# Mutating a minibinder against a DUF2383 domain-containing protein

The target was a DUF2383 domain-containing protein from Alphaproteobacteria.

Target sequence: MADHIDTLKKLHTRVIDSRDGYKRSREEVKDERGFVGFFDRRIAEREQFHTVIHRQLGAEGVEVNESGSTAAAAHRGWLALKDSLTGDDEAVYDEIITGEEQLLKLYDEAIAATAGKPEWSFLGTQRADVEKALAEARSEKQRHAA

Starting binder sequence: SEKKELIEELRELIKELKGIPEYKEIVEGVEDVIEAAEEEDDDDDFSFEEYVIMGAALRVLKRLVREKRKKKNQ

Every structure and every verdict on binding here was computed, not measured in an experiment.

## Step 1

The starting binder received V to S at position 33, A to N at 37, G to K at 55 and R to N at 59. V33, A37 and G55 had only grazed the target, whereas R59 had formed salt bridges with target E28 and E95.

The modelled interface deteriorated sharply, and the start remained the running best. The binder took a different pose, with N59 hydrogen-bonded to target D94 and K55 against target T98. Losing the arginine's salt bridges may have mattered, but no mutation was isolated.

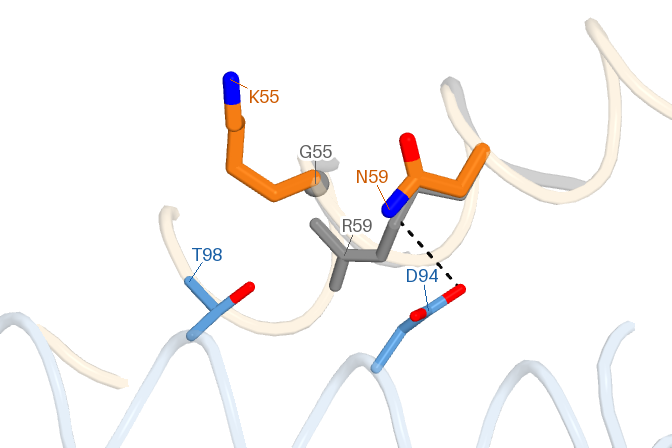
R to N at position 59 and G to K at 55, with the old binder laid onto the new pose, old side chains gray, new ones orange, and target D94 and T98 blue. Throughout, dashed lines are the polar contacts of just the one model drawn; the text follows the consensus of the predictions, so the two can differ.

## Step 2

This step combined E to H at position 25, E to R at 49, V to R at 52 and R to H at 59. E25 had brushed target A80, E49 and V52 had contacted target G21 and R24, and R59 had bridged target E28 and E95.

The combination was computed to be unfavorable and was dropped. In a shifted pose, R52 paired with target E100 but lay near the like charge of target R24, while positions 49 and 59 lost their salt bridges. Poorer charge matching was a plausible cause.

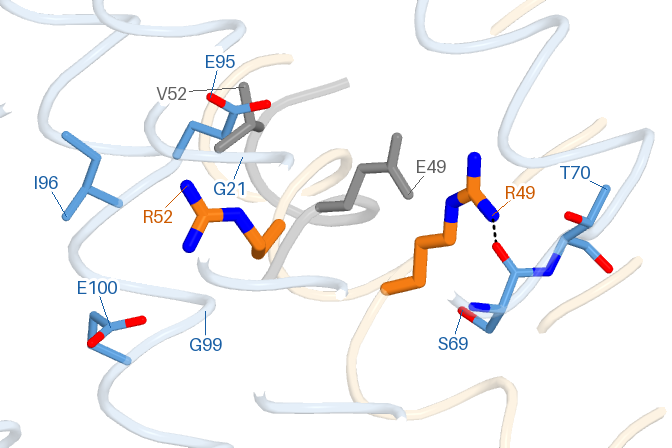
V to R at position 52 and E to R at 49, with target G21, S69, E95 and E100.

## Step 3

The mutation was E to Q at position 50, in helix 3, where the glutamate had hydrogen-bonded to target T70.

The modelled interface improved, giving a new running best. Q50 only skimmed target T70 and A74, so its contacts did not explain the gain. Removing a charge from a very acidic stretch of the binder may have helped.

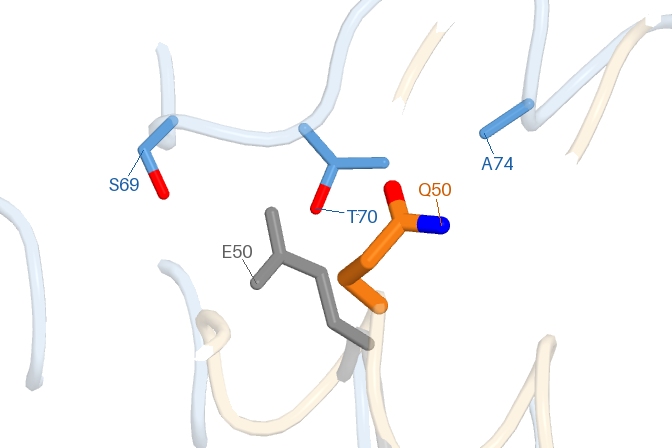
E to Q at position 50, with target S69, T70 and A74.

## Step 4

Next came F to M at position 46, a loop site in faint contact with target R14 and Q102.

This was computed to be favorable and was carried forward. M46 still only brushed target R14, while binder E35 gained contact with target A73. The benefit may have been indirect, since nothing at position 46 accounted for it.

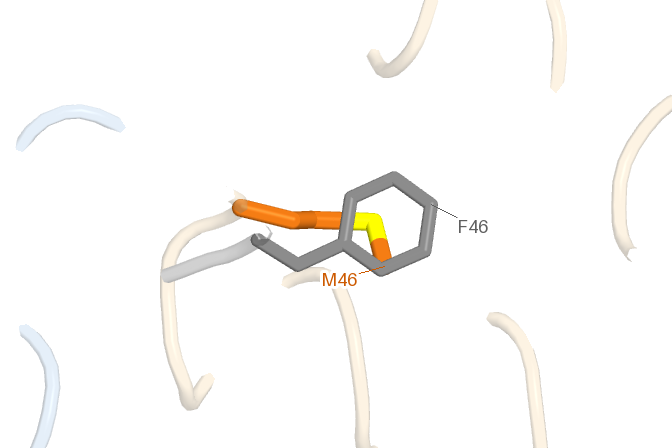
F to M at position 46, with no target residue close enough to be drawn.

## Step 5

D to L at position 45 replaced a loop aspartate that by then formed salt bridges with target K10 and R14.

The modelled interface was essentially unchanged, and D45 stayed. The leucine rested against target Q102 instead. Either that contact compensated, or the salt bridges contributed little, as is common for charge pairs exposed to water.

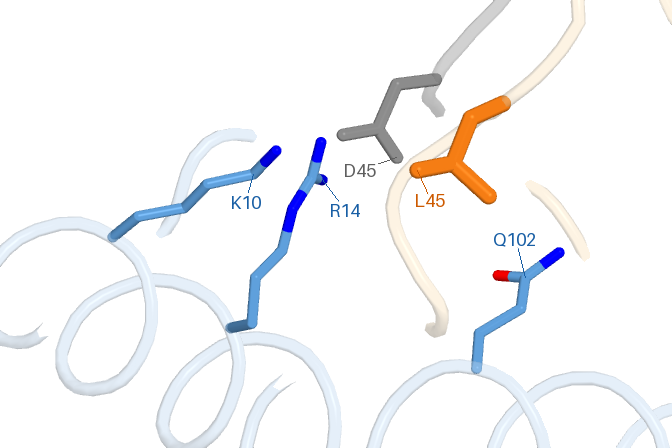
D to L at position 45, with target K10, R14 and Q102.

## Step 6

E to M at position 2, I to V at 20, S to G at 47 and G to S at 55 were made together. E2 and I20 had lacked persistent target contacts. S47 had touched target D17 and hydrogen-bonded to target T70, and G55 had grazed target E95.

The modelled interface improved, and the whole set entered the running best. M2 and V20 stayed off the interface, and G47 made only light contact. Binder S55 and F48 settled against target E95, and binder E49 gained a backbone-to-backbone hydrogen bond with target D17. A flexible glycine may have let helix 3 seat better, though no single mutation could be credited.

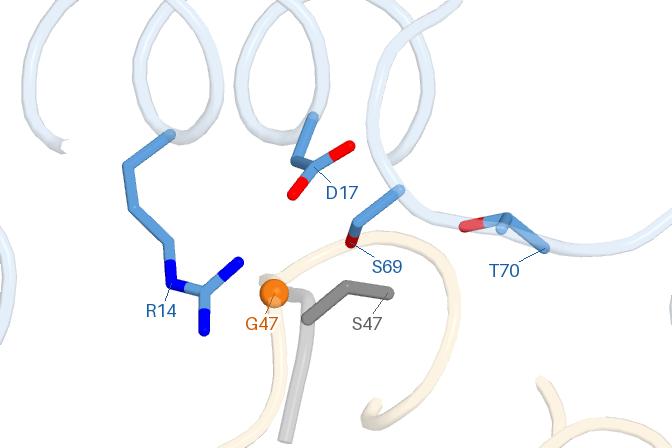
S to G at position 47, with target R14, D17, S69 and T70.

## Step 7

F to M at position 48 removed an aromatic ring lodged among target S18, G21, E95, I96 and G99.

The mutation was computed to be roughly neutral, so F48 was retained. Methionine occupied much the same patch, adding target Y22 and losing E95. The site apparently accepted a large hydrophobic side chain with or without a ring.

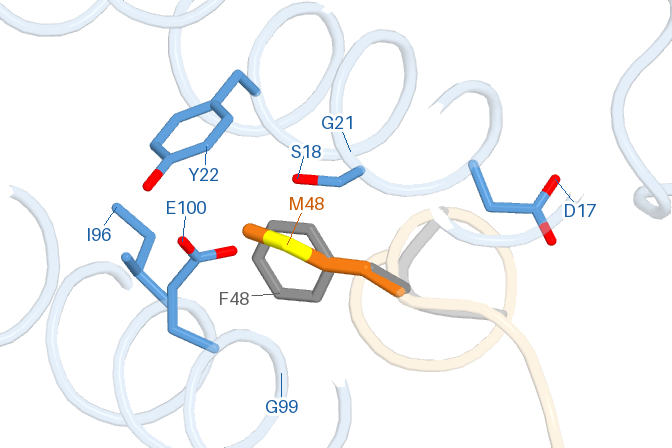
F to M at position 48, with target S18, G21, Y22, I96 and G99.

## Step 8

R to D at position 63 reversed a charge in helix 3. The arginine had hydrogen-bonded to the backbone of target S84 and leaned on target T86.

The modelled interface held about level, and R63 stayed. D63 scarcely reached target T86, while binder M2 and A56 picked up target T98 and L85, respectively. The arginine's contacts therefore seemed minor or replaceable.

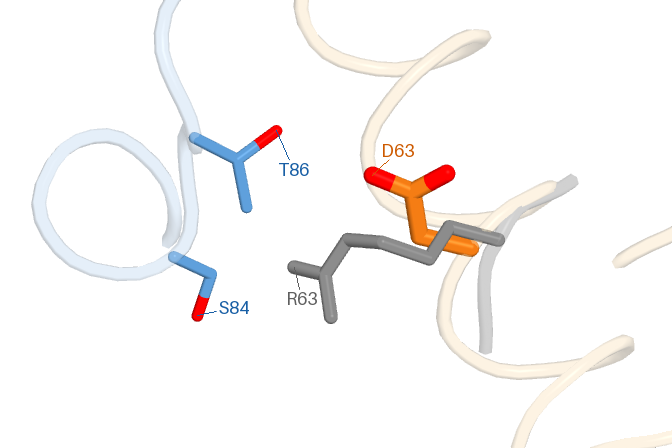
R to D at position 63, with target S84 and T86.

## Step 9

E to R at position 49 was made alone. Though close to the like charge of target D20, the glutamate had formed a salt bridge with target R24 and hydrogen bonds with target T70 and H75.

The reversal was computed to be strongly unfavorable and was discarded. R49 kept the backbone bond to target D17 and paired with D20, but lost the links to R24, T70 and H75. The new charge pair was probably a poor exchange for that polar network.

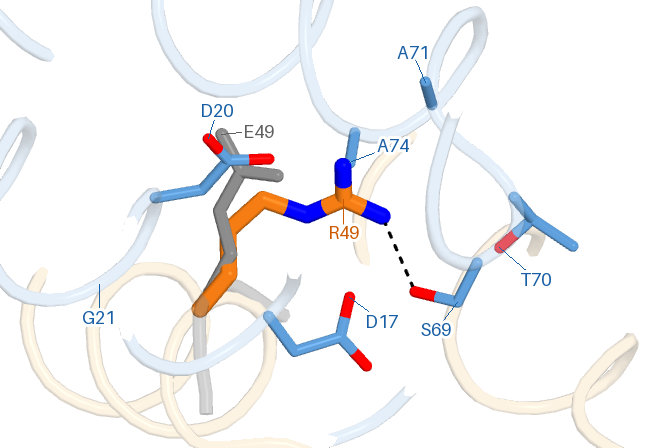
E to R at position 49, with target D17, D20, T70 and A71.

## Step 10

The mutations were V to I at position 33, E to F at 40, F to M at 48 and E to H at 49. V33 had lain against target G77, E40 had skimmed target S69 and T70, and F48 and E49 had held the contacts described above.

The modelled interface deteriorated, and none was kept. I33 still met target G77, F40 met target S69, and H49 hydrogen-bonded to target R24 and T70, without the salt bridge or the bond to target H75. As M48 alone had been neutral, H49 was a likely but unproven cause.

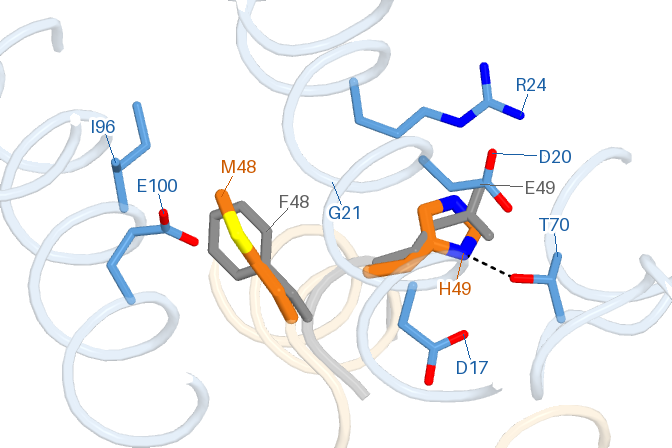
E to H at position 49 and F to M at 48, with target D17, R24, T70 and I96.

## Step 11

E to D at position 39 shortened a helix 2 side chain that had just reached target A71.

The modelled interface showed no real change, and E39 remained. D39 had no lasting target contact, which suggested a peripheral position.

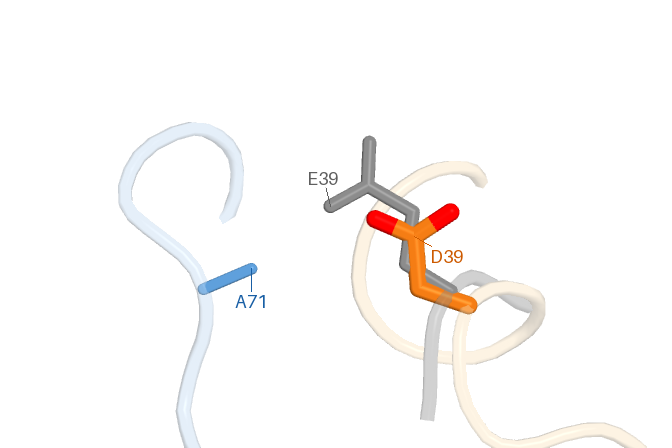
E to D at position 39, with target A71.

## Step 12

E to K at position 40 flipped the charge of a loop residue lightly touching target S69 and T70.

The effect was computed to be about neutral, and the running best stood. K40 merely grazed target S69, so charge probably mattered little without a charged partner.

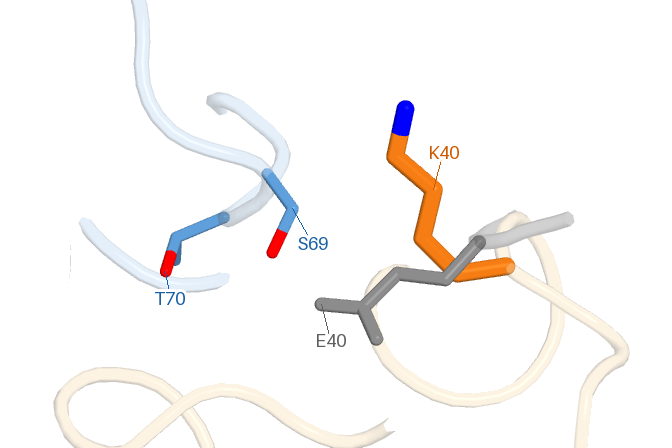
E to K at position 40, with target S69 and T70.

## Step 13

M to K at position 46 replaced the loop methionine that had brushed target R14.

The modelled interface deteriorated, so M46 was kept. K46 touched target R14 just as lightly, and binder S55 gained a hydrogen bond to target E95. Unlike phenylalanine or methionine, lysine brought a positive charge near that arginine, and repulsion may have been the cost.

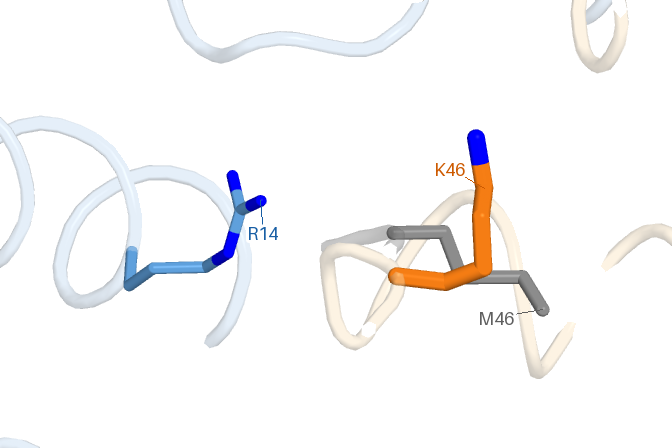
M to K at position 46, with target R14.

## Step 14

A to K at position 36 lengthened a helix 2 residue that had sat against target A73 and A74.

This was computed to be unfavorable and was not adopted. K36 found no stable contact, and binder E49 lost its hydrogen bond to target H75. A long, charged side chain probably could not reproduce the close fit of alanine's methyl group.

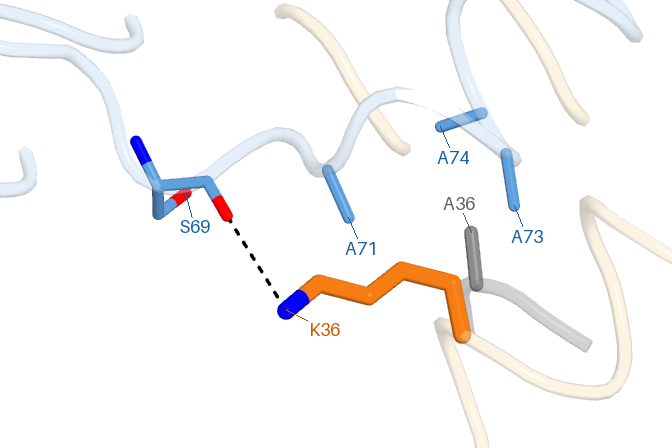
A to K at position 36, with target S69, A71, A73 and A74.

## Step 15

A to Y at position 36 put an aromatic ring in place of the same alanine beside target A73 and A74.

The modelled interface deteriorated greatly, leaving A36 in place. Y36 hydrogen-bonded to target S69 and T70 and contacted A71 and A74. However, binder E49 lost target H75, and binder I53 lost target A74. Despite its added contacts, the ring seemed to crowd helix 3 away from its partners.

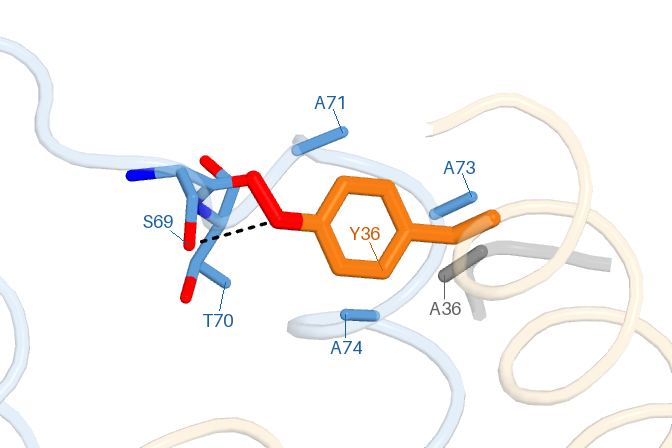
A to Y at position 36, with target S69, T70, A71, A73 and A74.

## Step 16

E to W at position 49 exchanged the glutamate linking target R24, T70 and H75 for a bulky, uncharged ring system.

The mutation was computed to be highly unfavorable, and E49 was retained. W49 hydrogen-bonded to target D17, S69 and T70 but no longer reached R24 or H75, and binder I53 lost target A74. As with arginine and histidine, new interactions apparently could not replace the carboxylate's.

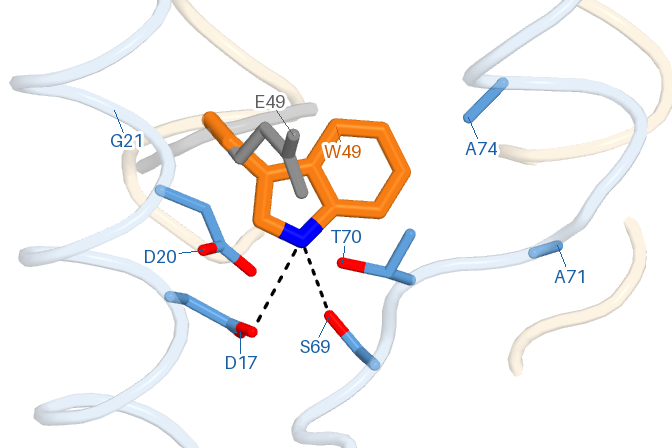
E to W at position 49, with target D17, D20, S69, T70 and A74.

## The best design and what the predictions favor

The overall best came from step 6. It carried E to M at position 2, I to V at 20, F to M at 46, S to G at 47, E to Q at 50 and G to S at 55. Its modelled interface improved greatly over the start and was predicted with confidence.

Final binder sequence: SMKKELIEELRELIKELKGVPEYKEIVEGVEDVIEAAEEEDDDDDMGFEQYVIMSAALRVLKRLVREKRKKKNQ

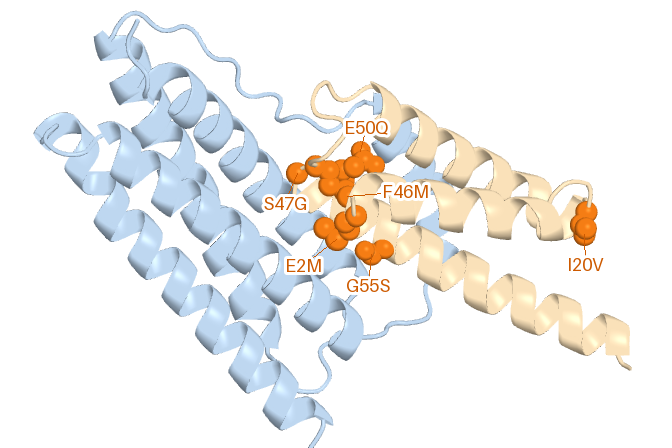
The whole final complex, with the target pale blue, the binder pale orange and side chains that differ from the start as orange spheres.

The predictions favor an interface carried by binder helix 3 and supported by helix 2. The clearest preferences were glutamate at position 49, engaging target R24, T70 and H75, and a small alanine at 36, facing target A73 and A74. Position 48 suited a large hydrophobic residue, either phenylalanine or methionine. Binder I53 and A56 covered target W78, binder D32 paired with target R76, and binder R59 with target E28 and E95, although none of these was tested alone.

The models also favored glutamine over glutamate at binder position 50 and methionine at 46, with G47 and S55 supported only as part of a group. Positions 39, 40, 45 and 63 tolerated the single mutations tried. The predictions argue against bulk at 36, positive charge at 46 and replacing the glutamate at 49, even when the substitute makes new contacts of its own.